Designing a nanobody against a Fictibacillus DUF2584 protein

The target is a DUF2584 domain-containing protein from Fictibacillus, and the sequence used may be just one domain of it.

Target sequence: MNMPFTMHTCILTNGSEKRIEGNTFKLEIEGYHLYVLNNLQTVQKTEKSQPAGKAKVTEITWRENKTQITYELVDLHNVN

Starting nanobody: QVQLVESGGGLVQAGGSLRLSCAASGSDFTIIAMGWYRQAPGKERELVAAILSNGGINYADSVKGRFTISRDNAKNTVYLQMNSLKPEDTAVYYCNFLLLIGSSSARKLRGYWGKGTPVTVSS

In silico complex, binder last:
Amino acid sequence: MNMPFTMHTCILTNGSEKRIEGNTFKLEIEGYHLYVLNNLQTVQKTEKSQPAGKAKVTEITWRENKTQITYELVDLHNVN
Amino acid sequence: QVQLVESGGGLVQAGGSLRLSCAASGSDFTIIAMGWYRQAPGKERELVAAILSNGGINYADSVKGRFTISRDNAKNTVYLQMNSLKPEDTAVYYCNFLLLIGSSSARKLRGYWGKGTPVTVSS
Repeated sequence: MNMPFTMHTCILTNGSEKRIEGNTFKLEIEGYHLYVLNNLQTVQKTEKSQPAGKAKVTEITWRENKTQITYELVDLHNVN
Repeated sequence: QVQLVESGGGLVQAGGSLRLSCAASGSDFTIIAMGWYRQAPGKERELVAAILSNGGINYADSVKGRFTISRDNAKNTVYLQMNSLKPEDTAVYYCNFLLLIGSSSARKLRGYWGKGTPVTVSS
């Protein structure tokens, strides 16, 4: 298993996230990735994008060189 | 069932040292990562240091050169040696373990948090 050397401090979605219900989303990423579970971190589309909000990763599954994460969006600044 | 036991916190004067420890009890898990996080009043919980099973070590910039993370794999224990402590290091410190659980075809990572150990650094 190709263990990653770092933990990600930001969720980069690249537009591939899928809403499951409410503020809960799933995202599938190529390769194996690590996130701190149940800890608040930014979510954004790309590394250079403005943050879309803050979220907590609640679940990580590793399968066939892919990572599936579930995250809950906590702070979304979109009133304007 | 996994249980985390933290120890080593307390009150210390600035410039002093503390050593935190956190041991995971239980069976039937693979440790992927161990780490320390802290939360000061009114602030978000932040990473202090993490050590990954492949040997990767990550420190927050604010603690580099002062804190050292280490592990004892035989005891499923992670340590944080905190030297040259500053009042800004005052927080509740939480250990965190990421464990791999599941079948060989799909493996779920589970995160476990300690209850927290208060550290107060007085001037």

The site takes in the target's N-terminal stretch, the segment from Leu34 to Leu40, and strand residues Lys54 and Glu59 to Arg63. The binder is a 123-residue nanobody, numbered sequentially rather than by an antibody scheme. All structures and outcomes here come from computation, not experiment. Each mutant is made from, and compared with, the best design so far, called the incumbent. Substitutions are always in the binder.

1. Problem: In CDR3, Arg107 forms a backbone-to-backbone hydrogen bond with target Trp62, and Gly111 grazes target Leu37. What does Arg107Gln+Gly111Ile do? Solution: The predicted effect is negative, and the starting design stays. The mutant has no reliable pose to inspect. A branched side chain may not fit where glycine sat, but neither substitution is tested alone.

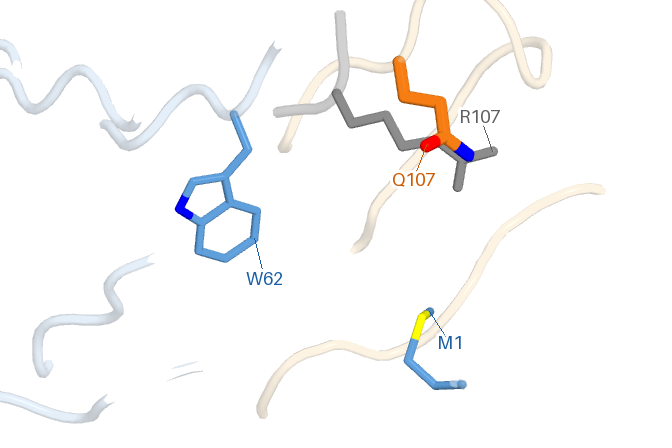
Arg107Gln beside target Met1 and Trp62, with the old side chain gray, the new one orange and target residues blue, as in every close-up. Only one of the repeated predictions is pictured each time, with dashes for its possible hydrogen bonds; the text follows the consensus of the predictions, so the two can differ.

2. Problem: Asn54 in CDR2 rests on target Met3 and Phe5 and hydrogen-bonds to the backbone of target Pro4. Leu109 in CDR3 pairs its backbone with target Ile60 and packs against that residue and Trp62. How does Asn54Ser+Leu109Asn fare? Solution: It is inferior by the score and is dropped. No dependable pose emerges. Serine may be too short, or asparagine too polar for its hydrophobic neighbors.

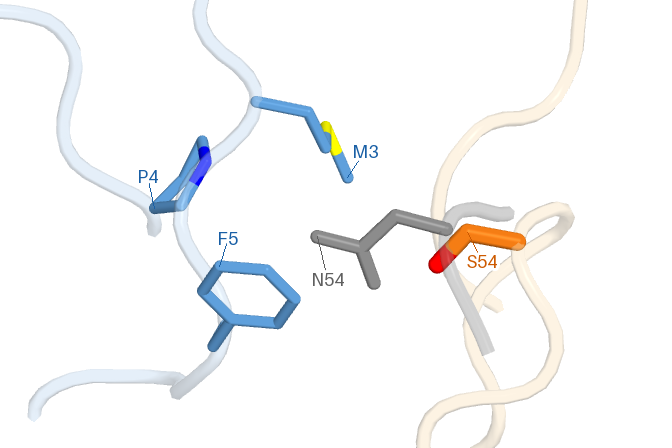
Asn54Ser, overlaid on the incumbent's pose, with target Met3, Pro4 and Phe5.

3. Problem: In CDR3, Leu100 lies against target Met1, and Lys108 packs and forms a salt bridge with target Glu59. What follows from Leu100Arg+Lys108Tyr? Solution: Predicted binding is reduced, so the incumbent stands. The mutant cannot be placed with confidence. Tyrosine cannot keep the salt bridge, and arginine brings charge to a nonpolar contact; either could be responsible.

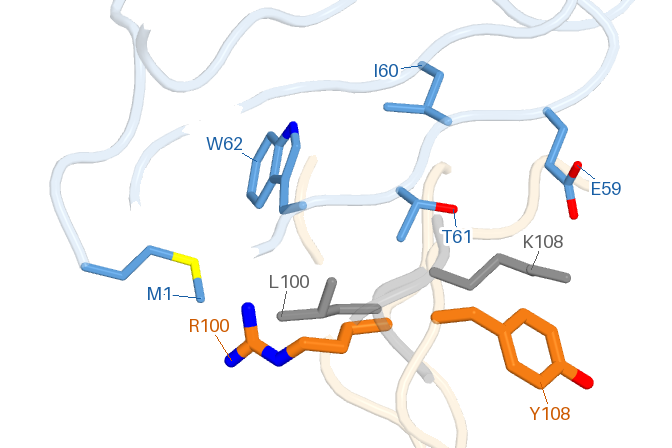
Leu100Arg+Lys108Tyr, overlaid on the incumbent's pose, with target Met1 and Glu59 to Trp62.

4. Problem: Leu98 in CDR3 packs against target Met7 and Leu37. What happens with Leu98Gln? Solution: The modelled interface improves, and the mutant becomes the incumbent. Gln98 gives up target Met7, packs on target Val36 and Leu37, and hydrogen-bonds to the backbone of target Tyr35 and Leu37. Its amide probably satisfies backbone groups for which a leucine side chain offers no partner.

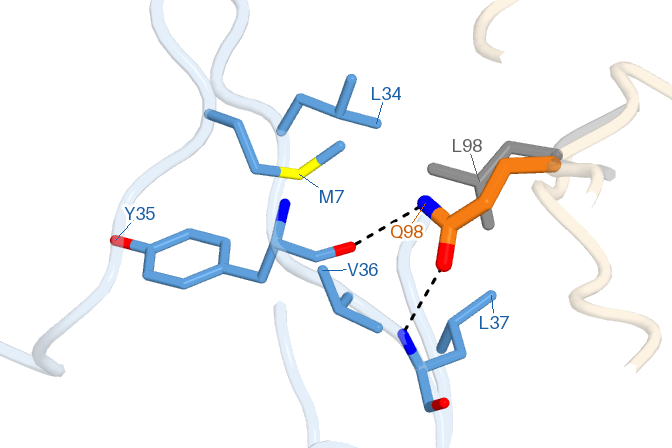
Leu98Gln with target Met7 and Leu34 to Leu37.

5. Problem: In this incumbent, Arg107 leans on target Met1 as well as bonding to the Trp62 backbone. What is the effect of Arg107Asp? Solution: The predicted effect is positive, and Asp107 is carried forward. The backbone bond survives and the Met1 contact goes. Elsewhere, binder Ala50 and Leu52 gain target Met7, while binder Ile32 loses target Met3. Removing a positive charge near target Arg63 may help, though the contacts do not establish this.

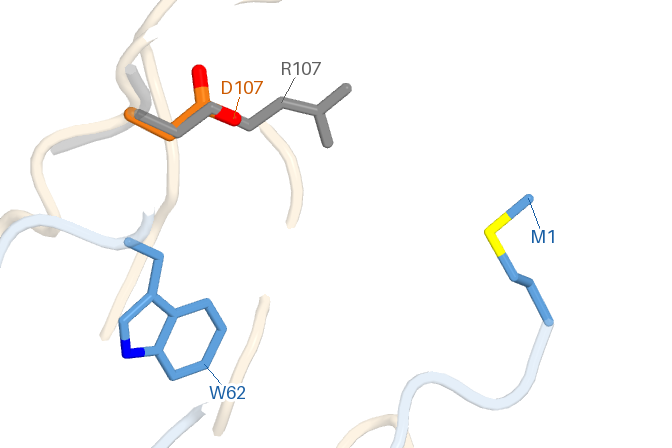
Arg107Asp with target Met1 and Trp62.

6. Problem: Leu109 pairs with the backbone of target Ile60 and packs on Ile60 and Trp62, while its CDR3 neighbor Arg110 only brushes target Leu37. What does Leu109Ile+Arg110Tyr do? Solution: This mutant is superior by the score, and both substitutions are kept. Ile109 retains the old contacts and adds target Leu34 and Leu37, while Tyr110 remains marginal. A better fit to the hydrophobic patch is plausible, but the two contributions cannot be separated.

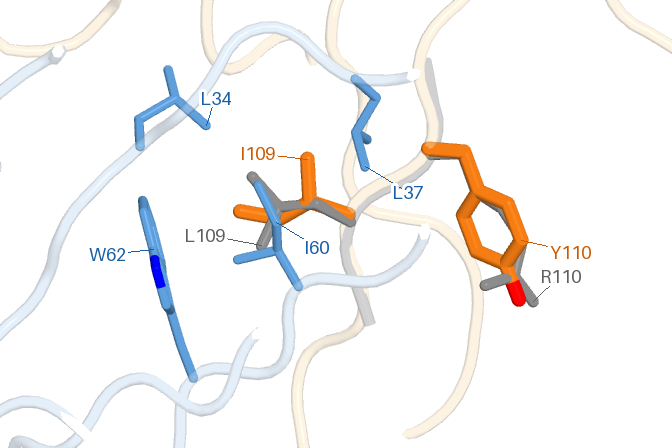
Leu109Ile+Arg110Tyr with target Leu34, Leu37, Ile60 and Trp62.

7. Problem: Leu52 in CDR2 sits on target Phe5 and Met7, and Asp107 holds the backbone bond to target Trp62. How does Leu52Phe+Asp107Gln compare? Solution: The modelled interface deteriorates, and neither substitution is kept. Phe52 adds target Leu34 to its contacts, and Gln107 keeps the bond. The ring may be an awkward fit, but the contacts do not explain the decline.

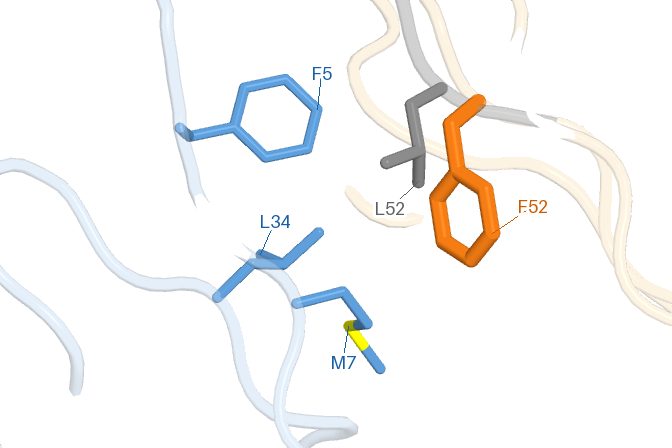
Leu52Phe with target Phe5, Met7 and Leu34.

8. Problem: Ile32 in CDR1 packs against target Phe5, Leu34 and Trp62. What comes of Ile32Val? Solution: Predicted binding is essentially unchanged, and Ile32 stays. Valine keeps only the contact with target Leu34. A slightly smaller aliphatic side chain seems to be tolerated despite its shorter reach.

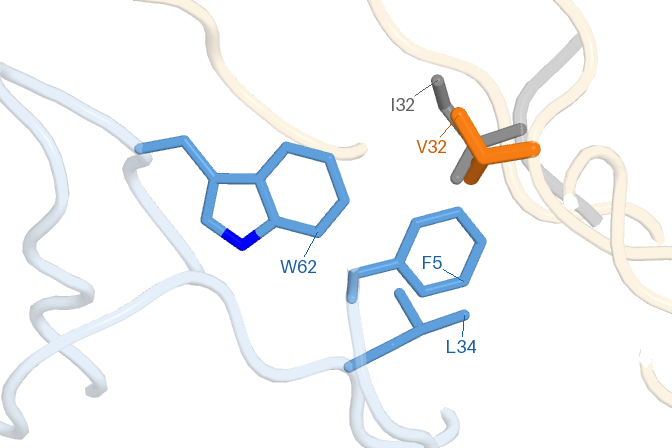
Ile32Val with target Phe5, Leu34 and Trp62.

9. Problem: With Ile32 still against target Phe5, Leu34 and Trp62, what comes of Ile32Tyr? Solution: The predicted effect is strongly negative, and the mutant is discarded. It has no trustworthy pose. Since valine is accepted, the likely explanation is that a large ring with a hydroxyl does not fit among these hydrophobic side chains.

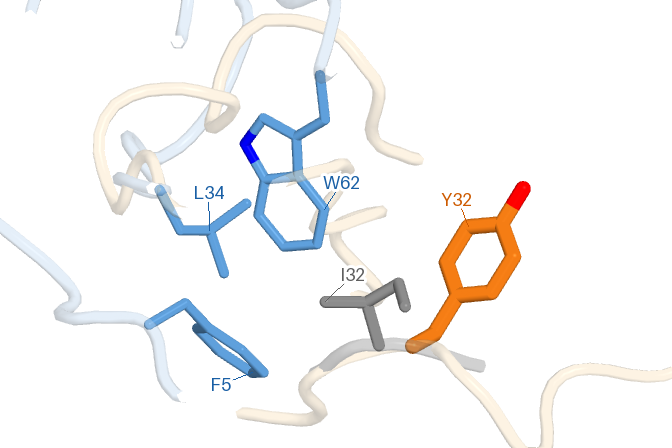
Ile32Tyr, overlaid on the incumbent's pose, with target Phe5, Leu34 and Trp62.

10. Problem: Asp107 meets the target through its backbone bond to Trp62. What does Asp107Phe do? Solution: The two designs are about level by the score, so Asp107 remains. Phe107 keeps the bond and packs on target Met1 and Met3, while binder Gln98 loses its packing on target Val36. Negative charge at 107 appears dispensable.

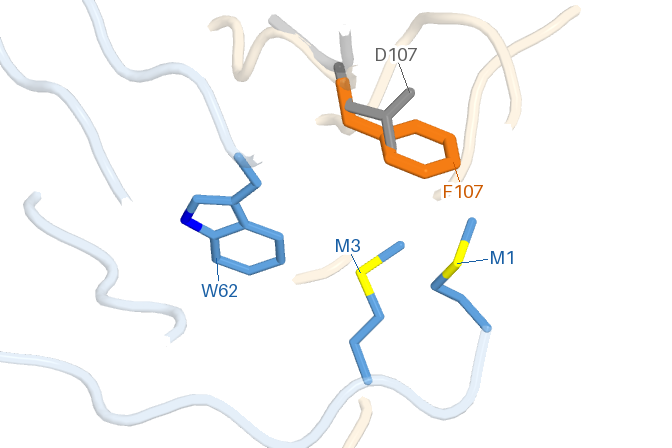
Asp107Phe with target Met1, Met3 and Trp62.

11. Problem: Ser105 in CDR3 skims target Arg63, and Asp107 bonds to the backbone of target Trp62. What results from Ser105Asp+Asp107Leu? Solution: The predicted effect is neutral, and the incumbent holds. Asp105 only grazes target Trp62 and Arg63, forming no salt bridge. Leu107 keeps the bond and adds target Met3. Both side chains are probably peripheral, although opposing effects could cancel.

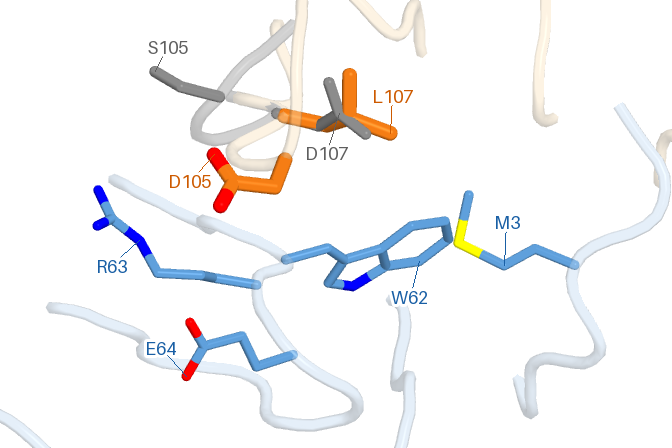
Ser105Asp+Asp107Leu with target Met3, Trp62, Arg63 and Glu64.

12. Problem: Leu100 has no consistent target contact in this incumbent. What happens with Leu100Ile? Solution: Predicted binding is improved, making this mutant the incumbent. Ile100 packs on target Met1, as binder Ile32 now does too. Branching closer to the backbone may present a better hydrophobic surface to the target's N-terminus.

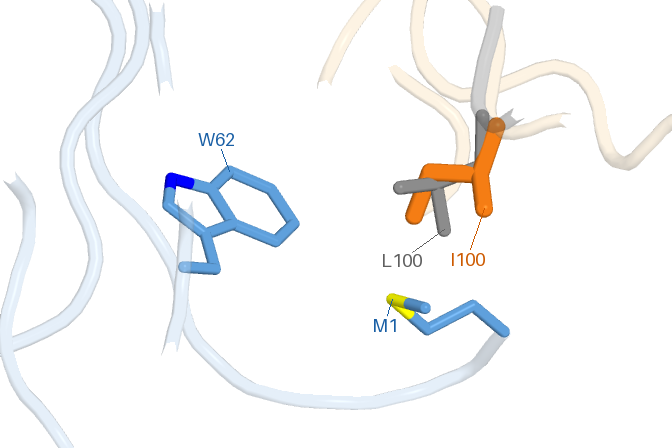
Leu100Ile with target Met1 and Trp62.

13. Problem: Ser105 now lightly touches target Trp62 and Arg63. How does Ser105Ala fare? Solution: The modelled interface is about as good as before, and Ser105 stays. Alanine just brushes target Arg63, which suggests that the serine hydroxyl contributes little.

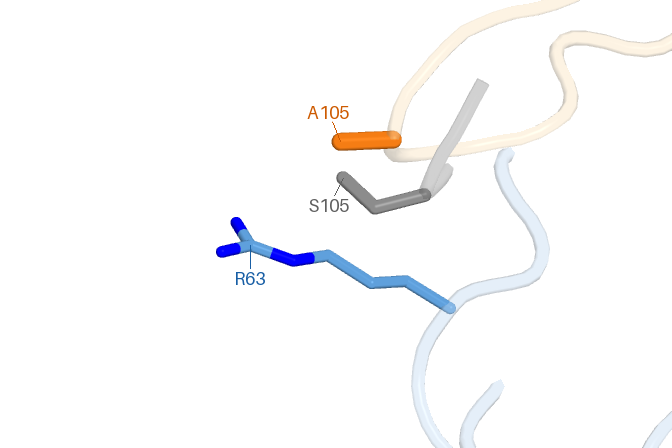
Ser105Ala with target Arg63.

14. Problem: Ser53 in CDR2 makes only glancing contact with target Met1 and Phe5. What does Ser53Arg do? Solution: Predicted binding is effectively unchanged, and the substitution is not adopted. Arg53 packs on target Met3. Binder Ile32 trades target Met1 and Phe5 for Met3, and binder Leu52 loses target Met7. In the framework, Arg45 gains a backbone hydrogen bond with target Asn39, and Leu47 reaches target Thr9. Gains and losses seem to balance.

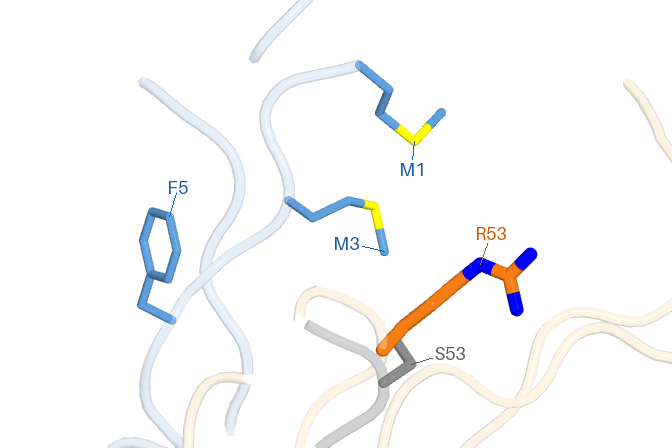
Ser53Arg with target Met1, Met3 and Phe5.

15. Problem: Starting again from Ser53, at the fringe of target Met1 and Phe5, what does Ser53Glu do? Solution: The predicted effect is again neutral, leaving the incumbent in place. Glu53 hardly touches target Met3. Binder Ile32 and Leu52 shift their contacts as in the arginine mutant, and binder Arg45 gains packing and a backbone hydrogen bond with target Asn39. With opposite charges behaving alike, charge probably matters little here.

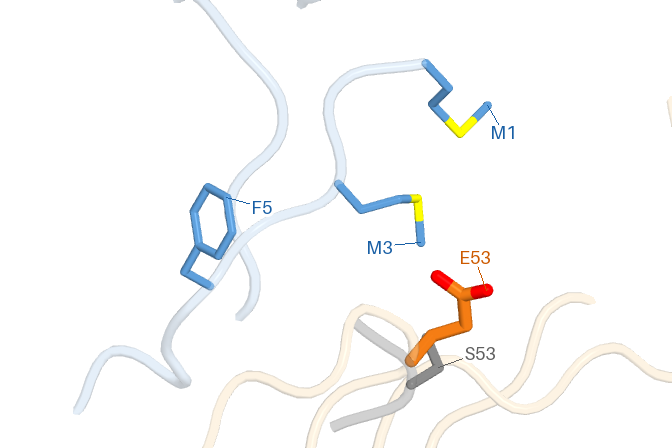
Ser53Glu with target Met1, Met3 and Phe5.

16. Problem: Asp107 still pairs its backbone with target Trp62. What is the effect of Asp107Tyr? Solution: The mutant roughly ties by the score, and Asp107 is retained. Tyr107 keeps the bond and packs on target Met3. As with phenylalanine and leucine, the added packing brings no clear gain, suggesting that this position works mainly through its backbone.

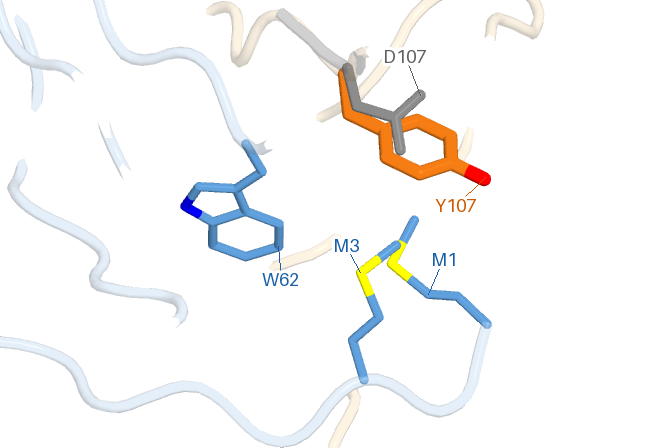
Asp107Tyr with target Met1, Met3 and Trp62.

The best design is mutant 12, which carries Leu98Gln+Leu100Ile+Arg107Asp+Leu109Ile+Arg110Tyr, all in CDR3. It is far superior to the start by the score, and its interface is modelled with confidence.

Final nanobody: QVQLVESGGGLVQAGGSLRLSCAASGSDFTIIAMGWYRQAPGKERELVAAILSNGGINYADSVKGRFTISRDNAKNTVYLQMNSLKPEDTAVYYCNFQLIIGSSSADKIYGYWGKGTPVTVSS

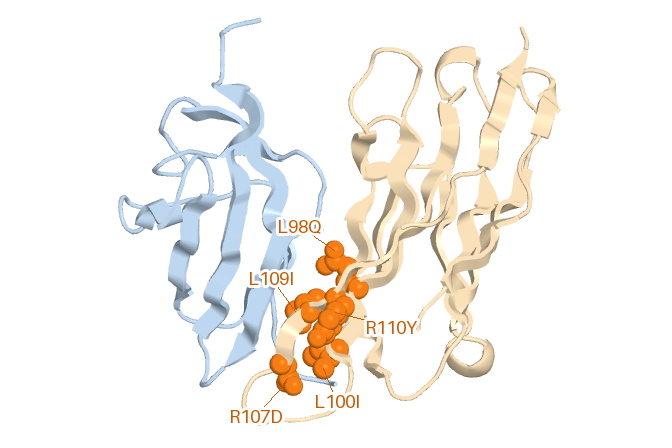
The whole final complex, with the target pale blue, the binder pale orange and side chains that differ from the start as orange spheres.

The predictions favor a binder whose CDR3 runs along the target strand, with backbone bonds from 107 to target Trp62 and from 109 to target Ile60, and with Lys108 facing target Glu59. They favor an amide at binder 98 for the backbone of target Tyr35 and Leu37. Aliphatic side chains suit the hydrophobic surface: binder Ile109 on target Ile60 and Trp62, Ile100 on target Met1, Leu52 on target Phe5 and Met7, and isoleucine or valine at 32 on target Leu34.

Binder Asn54 ends up bonded to the backbone of target Phe5. The framework contacts, never varied, complete the interface: binder Tyr37 and Trp113 pack on target Val36, Arg45 bonds to target Asn38 and Asn39, and Glu44 forms a salt bridge with target Lys54.

Binder positions 53, 105 and 107 accept varied side chains, though aspartate is favored over arginine at 107. The clearest thing to avoid in these predictions is tyrosine at 32. Ile111, Ser54, Asn109, Arg100, Tyr108, Phe52 and Gln107 in the binder also warrant caution, but each is disfavored only as part of a pair.